The target was an endonuclease VII domain-containing protein from Pseudonocardiaceae.

Target sequence: MSRERYHRTLADQRDRRYRSRYGISSEQVDLLRYEQGYCCAICGRAESDLTQGLVVDHCHITDTVRALLCTTCNAGIGQFQDSPDLLRAAVAYLARADELIATYESERDYE

Starting antibody Fv, numbered sequentially along each chain: VH: EVQLQQSGPELVKPGASVKISCKASGYIDTYSQINWVKQSHGKNLEWIGLIWLVNGNARYNQKFKGKATLTVDKSSRTAYMELLSLTSEDSAVYYCARFGSVPTDGNVWGAGTTVTVSS VL: DIQMTQTTSSLSASLGDRVTISCRASQDIGNGVHWYQQKPDGTVNLLIFYKDYLQSGVPSRFSGSGSGTDYSLTISNLEQEDIATYFCQQFSSSSYTFGGGTKLEIK

Co-folded model of the target and the binder:
Amino acid sequence: MSRERYHRTLADQRDRRYRSRYGISSEQVDLLRYEQGYCCAICGRAESDLTQGLVVDHCHITDTVRALLCTTCNAGIGQFQDSPDLLRAAVAYLARADELIATYESERDYE
Amino acid sequence: EVQLQQSGPELVKPGASVKISCKASGYIDTYSQINWVKQSHGKNLEWIGLIWLVNGNARYNQKFKGKATLTVDKSSRTAYMELLSLTSEDSAVYYCARFGSVPTDGNVWGAGTTVTVSS
Amino acid sequence: DIQMTQTTSSLSASLGDRVTISCRASQDIGNGVHWYQQKPDGTVNLLIFYKDYLQSGVPSRFSGSGSGTDYSLTISNLEQEDIATYFCQQFSSSSYTFGGGTKLEIK
């Protein structure tokens, strides 16, 4: 029979209350700290070395918590609009800049 | 299925160092970290530290700074722990572990590596 | 560091018994506790996570409870395969610590 009936059990109601009250599951945050070793999921910096600790990275489109990040990594991916494509373009830009410098130095040597 | 394969037992002399390994097999995210735990006298468990497989960043329990050094080989997905200036107090079983949560297959521990420091 | 104390280091019980293993934290750790089983061969398995959730594949006769500083692992209807040492672990702080273990033996 229907999965809809099971979504109204007492256990389901408790879980929805936590999600509603906090906008995220406090259980998920606690477990992410454990899994991430109290470090930023991107750069690996320890929470104890961070002035503002770890912040929750939450995707508002999918309504899911992705990970815990330091404020720098969180702000950085946000400035690239949380876009993997823009981040890949930035990587390519930095690699091309290094390549252009190497090319310029090589051509100078031949002159 | 994720498994952690640890190197075999080590018999070493006081004052020497030893390097033990922990190789991840099966699916493991490169953004995972490997934790190391010391078990003394078959009972007392102590967290030593962790290391991120993707970049080799390590975090240590203050008690083990200067005693343990954690490194990784990214290409072989192998974590290493080196123990320095060994004494009889370093004789223990050393575990590596991935500390997991509900969305994954949970905690995964290696079988342990016995280190015996004897003159 | 948060200290975890398992006052009972060894415990004997009979098959079918209800066994309770206690763990006390030096400060409030909320739900930040796991329970592990270490078999005689050294194999370590997570049994209970986040205080009272049963890990996948673990028999339902295992349960966790507690709050604040006092936590318990309960084994209802003890079986031969439950011969092991049981450890609590706090992860409420960045410096993970374990209890001293409780070795469970069958009379």
């Amino acid at each position: 029979m229907s999965r809809e009936r099971y979504h109204r059990t007492l256990a389901d109601q408790r879980d929805r209350r936590y999600r509603s009250r906090y906008g995220i599951s406090s259980e998920q945050v606690d477990l992410l700290r454990y899994e991430q070793g109290y470090c930023c999921a991107i750069c690996g910096r320890a929470e104890s070395d961070l002035t503002q600790g770890l912040v929750v990275d939450h995707c508002h489109i999918t309504d899911t918590v992705r990970a815990l990040l330091c404020t720098t990594c969180n702000a950085g991916i946000g400035q690239f609009q949380d876009s993997p494509d823009l981040l890949r373009a930035a990587v390519a830009y930095l690699a091309r800049a290094d390549e252009l410098i190497a090319t310029y130095e090589s051509e100078r040597d031949y002159e | 299925e994720v498994q952690l394969q640890q190197s075999g037992p080590e018999l070493v002399k006081p004052g020497a160092s030893v390097k033990i390994s922990c190789k991840a097999s099966g699916y493991i995210d490169t953004y995972s970290q490997i934790n190391w735990v010391k078990q003394s006298h078959g009972k007392n468990l102590e967290w030593i530290g962790l290391i991120w497989l993707v970049n080799g960043n390590a975090r240590y329990n203050q008690k083990f700074k200067g005693k343990a050094t954690l490194t990784v080989d990214k290409s072989s997905r192998t974590a290493y722990m080196e123990l320095l200036s060994l004494t009889s107090e370093d004789s223990a079983v050393y575990y590596c572990a991935r500390f997991g949560s509900v969305p994954t297959d949970g905690n995964v521990w290696g079988a342990g590596t016995t280190v015996t420091v004897s003159s | 560091d948060i200290q975890m104390t398992q006052t009972t280091s060894s415990l004997s019980a009979s098959l079918g018994d209800r066994v309770t293993i206690s763990c006390r934290a030096s400060q409030d750790i909320g739900n930040g506790v796991h329970w592990y089983q270490q078999k005689p061969d050294g194999t370590v398995n997570l049994l209970i996570f986040y205080k009272d959730y049963l890990q996948s594949g673990v028999p339902s006769r295992f349960s966790g409870s507690g709050s604040g500083t006092d936590y318990s692992l309960t084994i209802s209807n003890l079986e031969q395969e439950d011969i092991a040492t049981y450890f609590c672990q706090q992860f409420s702080s960045s410096s993970y610590t374990f209890g001293g273990g409780t070795k469970l033996e069958i009379k």

All structures are computed, and every verdict on binding comes from prediction, not measurement.

Round 1 applied heavy Leu50→Ser + light Ser93→Val to the starting design, the first reference. The leucine had rested against target Gly37, while the serine only grazed target Tyr38. The pair scored far below the reference and was dropped. No reliable pose emerged, but shrinking the leucine may have left a gap over the glycine.

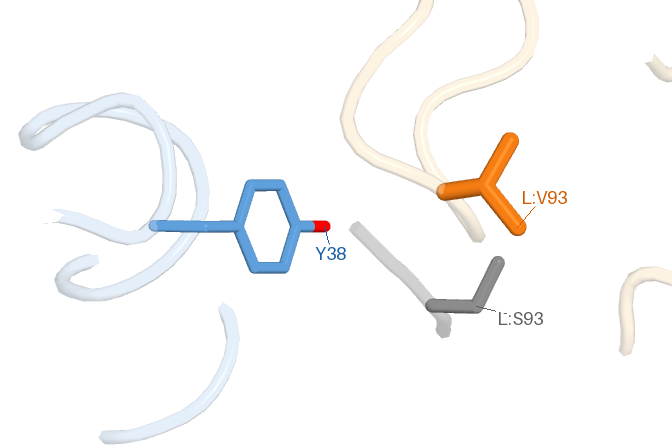
Light Ser93→Val beside target Tyr38, with the old side chain gray, the new one orange and the target blue. The close-ups each come from a single predicted structure, whose polar contacts are dashed; a bond that most other predictions lack is treated as absent in the text.

Round 2 tried heavy Trp52→Lys + light Tyr50→Arg. The tryptophan had covered target Gln36, Cys39, Cys40, Ala41 and Gly44. The tyrosine had lain against target Glu27, Asp30 and Leu31, hydrogen-bonding to the aspartate. The change was computed to be strongly unfavorable, with no dependable pose. Flexible, charged side chains probably replaced these broad rings poorly.

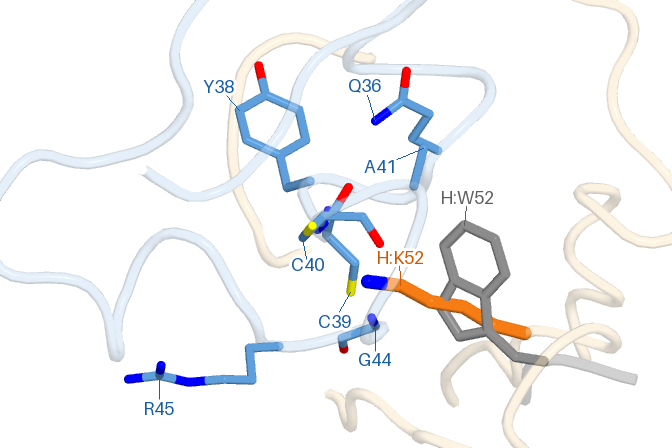
Heavy Trp52→Lys, overlaid on the earlier pose, near target Gln36, Cys39, Cys40, Ala41 and Gly44.

Round 3 combined heavy Arg59→Ser + heavy Ser101→Glu + light Ser93→Met. The arginine had hydrogen-bonded to the target Gly37 backbone and touched target Ala46, heavy Ser101 had hydrogen-bonded to target Glu35, and light Ser93 had skimmed target Tyr38. This variant scored far below the reference and could not be placed reliably. Repulsion between the two glutamates is one possible cause.

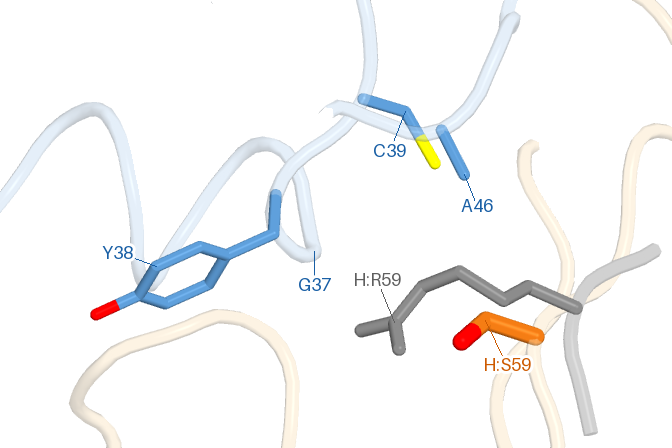
Heavy Arg59→Ser, overlaid on the earlier pose, near target Gly37 and Ala46.

In round 4 came heavy Thr104→Gly + light Gln89→Gly + light Ser94→Thr. The first two had brushed target Glu35 and Tyr34, respectively, and the serine had sat against target Tyr38. The set was computed to be unfavorable and left the pose uncertain. Two new glycines may have loosened the binding loops.

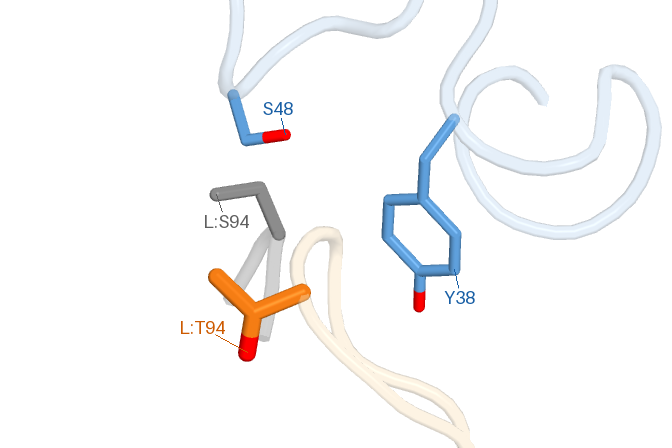
Light Ser94→Thr with target Tyr38 and Ser48.

Round 5 made one substitution, heavy Gly100→Pro, at a position in faint contact with target Tyr34 and Glu35. It scored far below the reference, without a trustworthy pose. Such faint contacts explain little, but proline restricts the backbone and may have distorted the third heavy-chain loop.

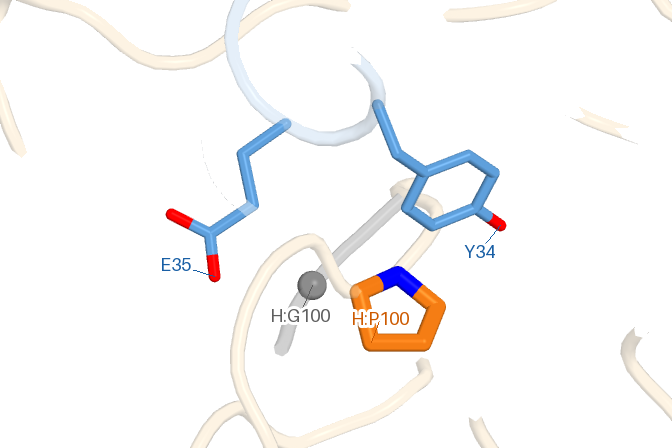
Heavy Gly100→Pro, overlaid on the earlier pose, near target Tyr34 and Glu35.

Round 6 tested heavy Phe99→Thr, where the ring had pressed against target Tyr34. This substitution alone was computed to be strongly unfavorable. No reliable complex was predicted, and the small threonine presumably could not supply the surface that the target tyrosine had leaned on.

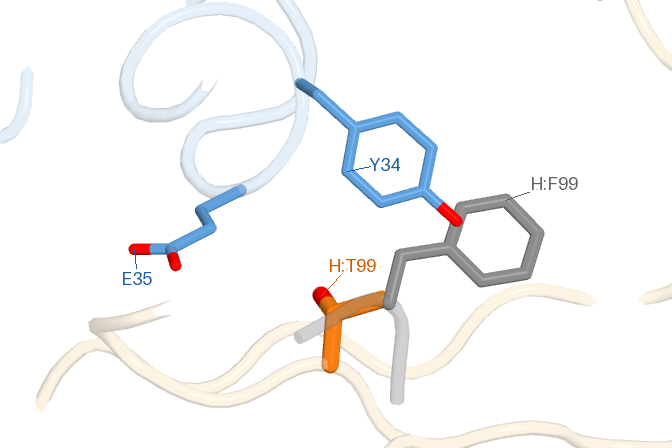
Heavy Phe99→Thr, overlaid on the earlier pose, near target Tyr34 and Glu35.

Round 7 paired light Ser92→Lys + light Ser93→Phe. The first serine had hydrogen-bonded through its backbone to target Tyr38, which the second hardly reached. The variant scored about level with the reference and was not kept. Both contacts persisted, and light Tyr96 gained one with target Gly37. These positions were probably tolerant because their side chains contributed little.

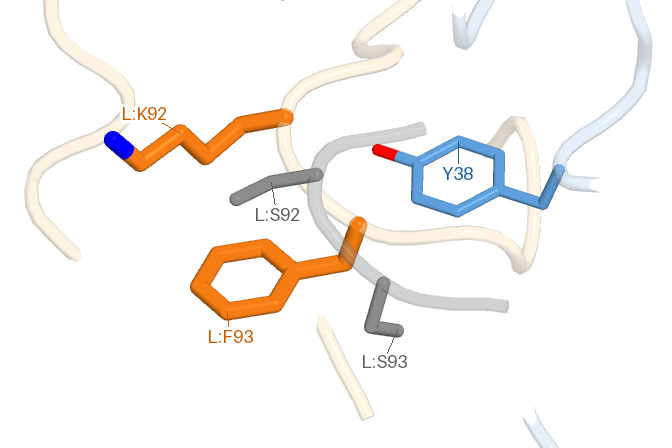
Light Ser92→Lys + light Ser93→Phe beside target Tyr38.

Round 8 brought heavy Arg59→Ser + heavy Phe99→Ile + light Tyr50→Asn. On the target, the arginine had engaged Gly37 and Ala46, the phenylalanine Tyr34, and the tyrosine Glu27, Asp30 and Leu31. Together the substitutions scored far below the reference and gave no convincing pose. Shrinking three contact residues at once likely removed too much of the interface.

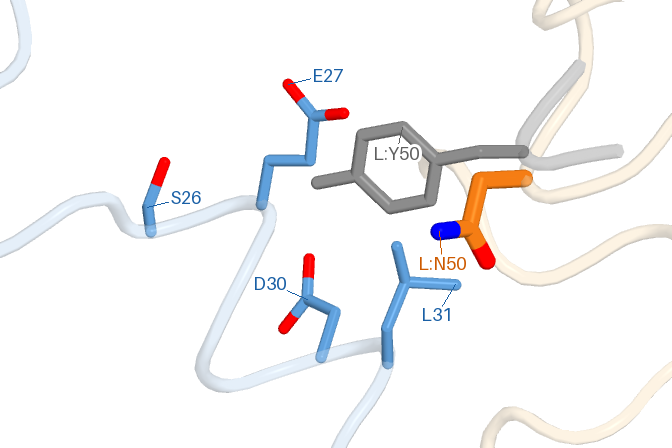
Light Tyr50→Asn, overlaid on the earlier pose, near target Glu27, Asp30 and Leu31.

Round 9 tried heavy Leu50→His + heavy Trp52→Leu + light Tyr50→Arg. The old residues had met target Gly37, the target loop around Cys39, and the target helix around Asp30, respectively. The result was computed to be strongly unfavorable, and its pose was unresolved. As in round 2, losing both aromatic rings is a plausible reason.

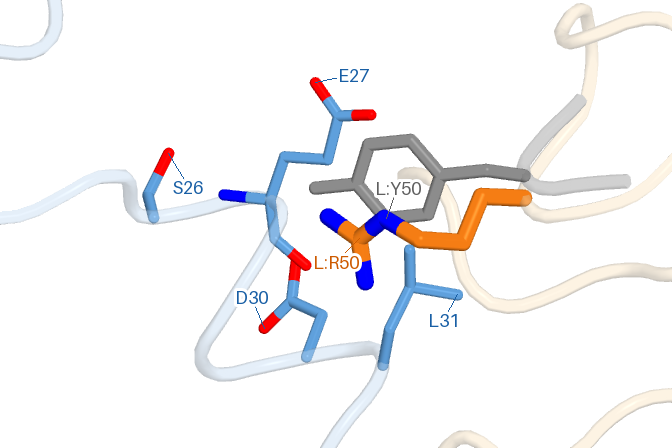
Light Tyr50→Arg, overlaid on the earlier pose, near target Glu27, Asp30 and Leu31.

Round 10 tested light Tyr53→Lys, whose old side chain had touched and hydrogen-bonded to target Glu27. It scored above the reference and replaced it. The lysine kept the contact and formed a salt bridge with the glutamate, so complementary charge probably explains the gain.

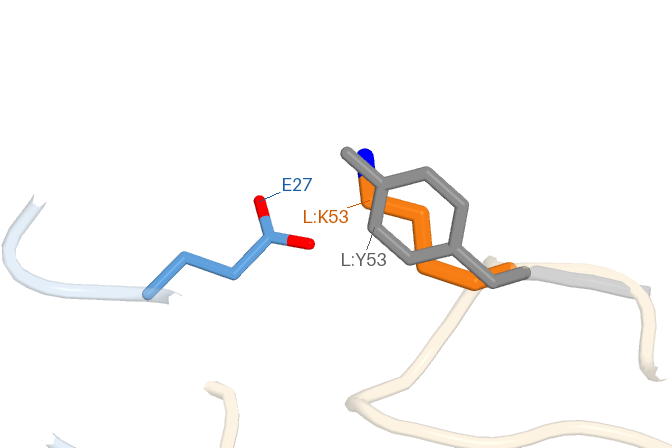
Light Tyr53→Lys beside target Glu27, with the old binder overlaid on the new pose.

Round 11 made heavy Asn57→Arg, where the asparagine had hydrogen-bonded to the target Cys43 backbone. The substitution was computed to be unfavorable and was set aside. The binder adopted a different pose, in which the arginine found no consistent partner. Losing the backbone bond without compensation may have been the cost.

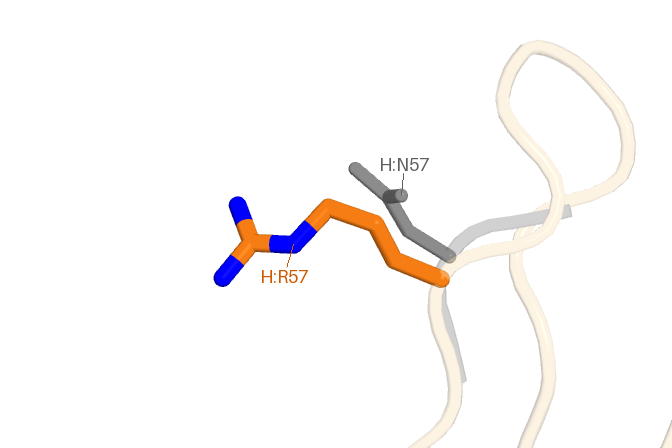
Heavy Asn57→Arg, with the old binder overlaid on the new pose and no target residue close enough to draw.

Round 12 introduced light Phe91→Trp. The phenylalanine had lain against target Tyr34 while its backbone hydrogen-bonded to target Tyr38. The variant scored far below the reference. With no reliable pose to inspect, crowding by the larger ring remains a guess.

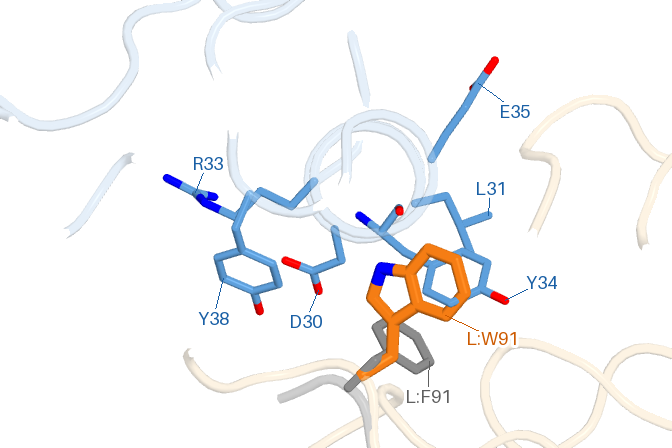
Light Phe91→Trp, overlaid on the earlier pose, near target Asp30, Leu31, Tyr34 and Tyr38.

Round 13 paired heavy Tyr31→Ser + light Tyr96→Phe. The heavy tyrosine had grazed target Ala41, while the light one had touched target Tyr34 and Tyr38 and hydrogen-bonded to the former's backbone. The pair was computed to be favorable, and both were carried forward. The serine still only grazed the alanine. The phenylalanine lost the hydrogen bond but kept both tyrosine contacts and added target Gly37, and light Phe91 reached target Asp30. Closer packing may have helped, although neither substitution was tested alone.

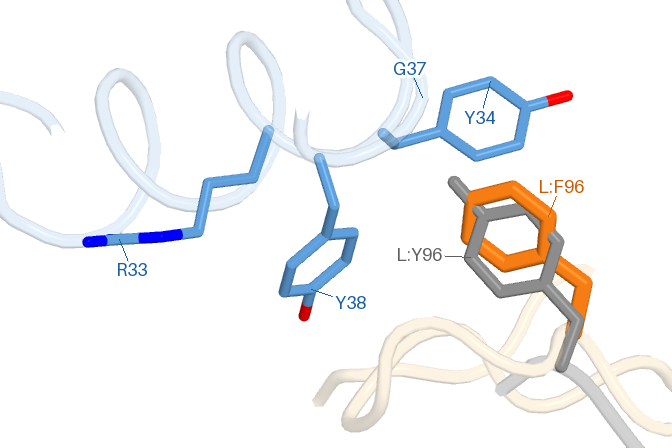
Light Tyr96→Phe among target Arg33, Tyr34, Gly37 and Tyr38.

Round 14 combined heavy Trp52→Gln + heavy Ser101→Tyr + heavy Asn107→Trp. The tryptophan had covered target Cys39, Cys40, Ala41 and Gly44, while the serine and asparagine had hydrogen-bonded to target Glu35 and Tyr34, respectively. The trio scored far below the reference.

The glutamine bonded to the backbone of target Cys40 and Gly44, and the new tyrosine touched target Leu31 and Glu35 without a hydrogen bond. Both the new tryptophan and light Gln89 touched and bonded to target Tyr34. Elsewhere, light Ser92 lost its bond to target Tyr38, and the packing gained in round 13 disappeared. The added hydrogen bonds apparently could not repay these losses.

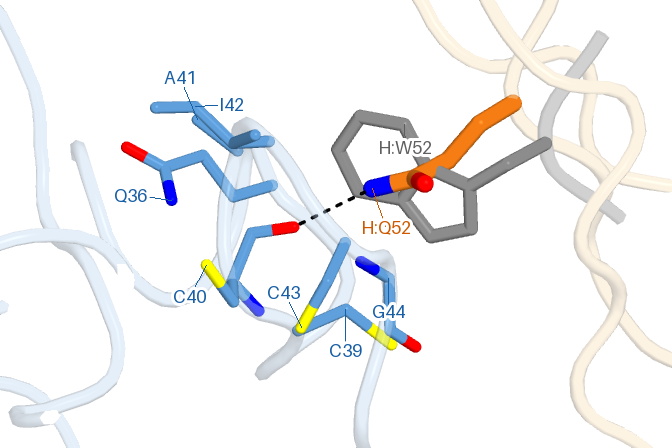
Heavy Trp52→Gln near target Cys39, Cys40, Ala41 and Gly44.

In round 15 came heavy Ser101→Ala + light Ser92→Asp. The heavy serine had hydrogen-bonded to target Glu35, and the light serine's backbone to target Tyr38. The pair was computed to be strongly unfavorable. The aspartate kept the backbone bond, but the alanine only skimmed target Leu31 and Glu35. Heavy Asn107 lost its bond to target Tyr34, while heavy Val102 and light Phe91 parted from target Leu31 and Asp30, respectively. The missing hydroxyl may be responsible, though adding negative charge near an acidic helix could also matter.

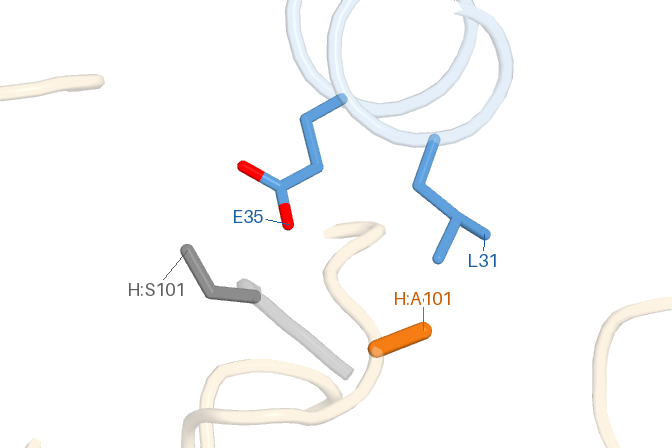
Heavy Ser101→Ala near target Leu31 and Glu35, with the old binder overlaid on the new pose.

Round 16 brought heavy Gln33→Asn + heavy Asn57→Arg + heavy Phe99→Trp. The glutamine had bonded to the target Glu35 backbone and touched target Gln36, the asparagine had bonded to the target Cys43 backbone, and the phenylalanine had met target Tyr34. Scoring above the reference, this variant took its place.

Both backbone bonds survived, the arginine also lay along target Gly44 and Arg45, and the new tryptophan rested on target Tyr34. Heavy Asn33 no longer packed against target Gln36, nor heavy Trp52 against target Cys40. Broader packing may explain the gain, but no single substitution can take the credit. Given round 11, the arginine's effect seems to depend on the surrounding sequence.

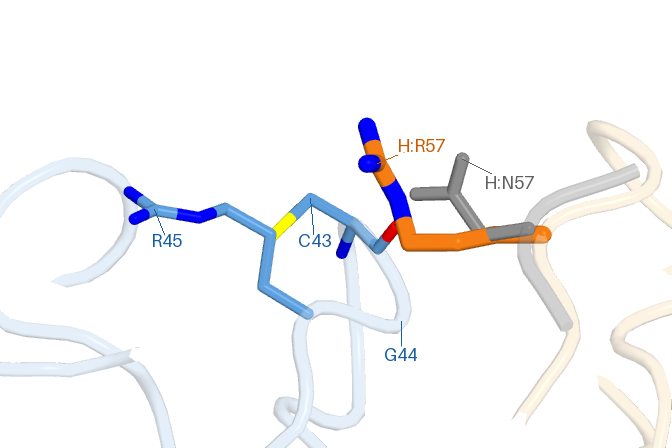
Heavy Asn57→Arg beside target Cys43, Gly44 and Arg45.

Round 17 tested heavy Asn33→Thr, where the asparagine had hydrogen-bonded to the target Glu35 backbone. It was computed to be strongly unfavorable. The threonine merely brushed target Glu35 and Gln36, although heavy Trp52 regained target Cys40 and heavy Asn55 bonded to the target Ile42 backbone. Threonine was probably too short for the bond that both amides had made.

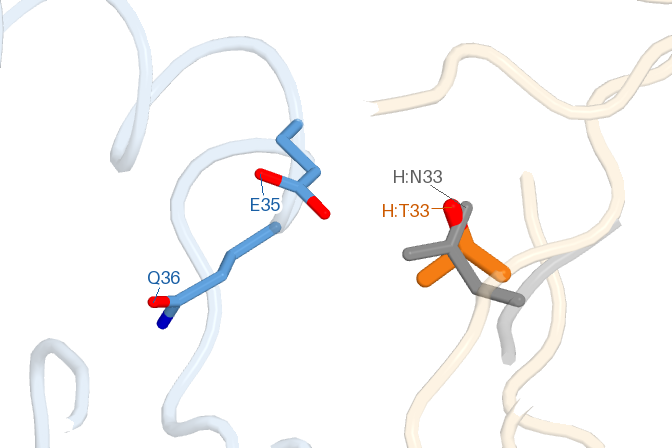
Heavy Asn33→Thr near target Glu35 and Gln36, with the old binder overlaid on the new pose.

Round 18 paired heavy Asn33→Ser + light Tyr50→Ala, replacing the same asparagine and the ring that had spanned target Glu27, Asp30 and Leu31. The variant scored below the reference. The serine made no lasting contact, and the alanine kept target Glu27 and Leu31 but lost Asp30. Target Glu27 gained a hydrogen bond from light Asn31 and lost its packing against light Lys53. The missing bonds to target Glu35 and Asp30 likely outweighed the new one.

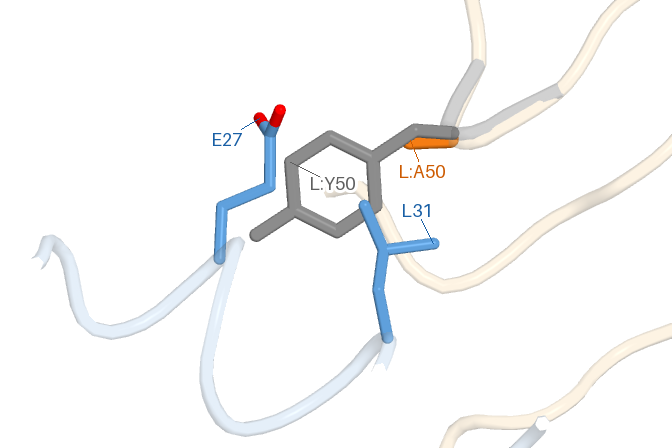
Light Tyr50→Ala near target Glu27 and Leu31, with the old binder overlaid on the new pose.

The best design was the reference from round 16, which scored far above the start and had a confidently predicted interface. It carried heavy Tyr31→Ser + heavy Gln33→Asn + heavy Asn57→Arg + heavy Phe99→Trp + light Tyr53→Lys + light Tyr96→Phe.

Final sequence: VH: EVQLQQSGPELVKPGASVKISCKASGYIDTSSNINWVKQSHGKNLEWIGLIWLVNGRARYNQKFKGKATLTVDKSSRTAYMELLSLTSEDSAVYYCARWGSVPTDGNVWGAGTTVTVSS VL: DIQMTQTTSSLSASLGDRVTISCRASQDIGNGVHWYQQKPDGTVNLLIFYKDKLQSGVPSRFSGSGSGTDYSLTISNLEQEDIATYFCQQFSSSSFTFGGGTKLEIK

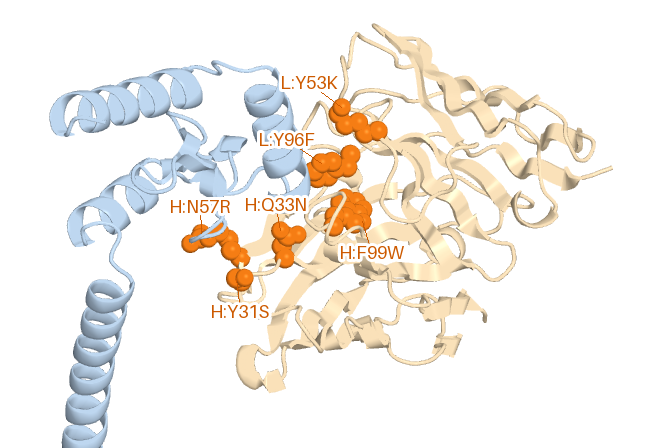
The whole final complex, with the target pale blue, the binder pale orange and side chains that differ from the start as orange spheres.

The predictions favored an aromatic enclosure for target Tyr34, built from heavy Trp99, light Phe91 and light Phe96, with hydrogen bonds from heavy Asn107 and light Tyr36. Along the acidic target helix, they favored light Lys53 opposite Glu27, light Tyr50 across Asp30 and Leu31, and, at Glu35, an amide at heavy position 33 and a small hydroxyl at heavy position 101. Over the target loop from Gly37 to Ala46, they favored heavy Leu50 and Trp52 for packing and heavy Arg57 and Arg59 for backbone bonds, though these preferences rest on combined substitutions.

They argued against threonine at heavy positions 33 and 99, proline at heavy position 100, tryptophan at light position 91, and removing several large contact residues together. Light positions 92 and 93, which met target Tyr38 through the backbone or hardly at all, accepted lysine and phenylalanine with little predicted effect.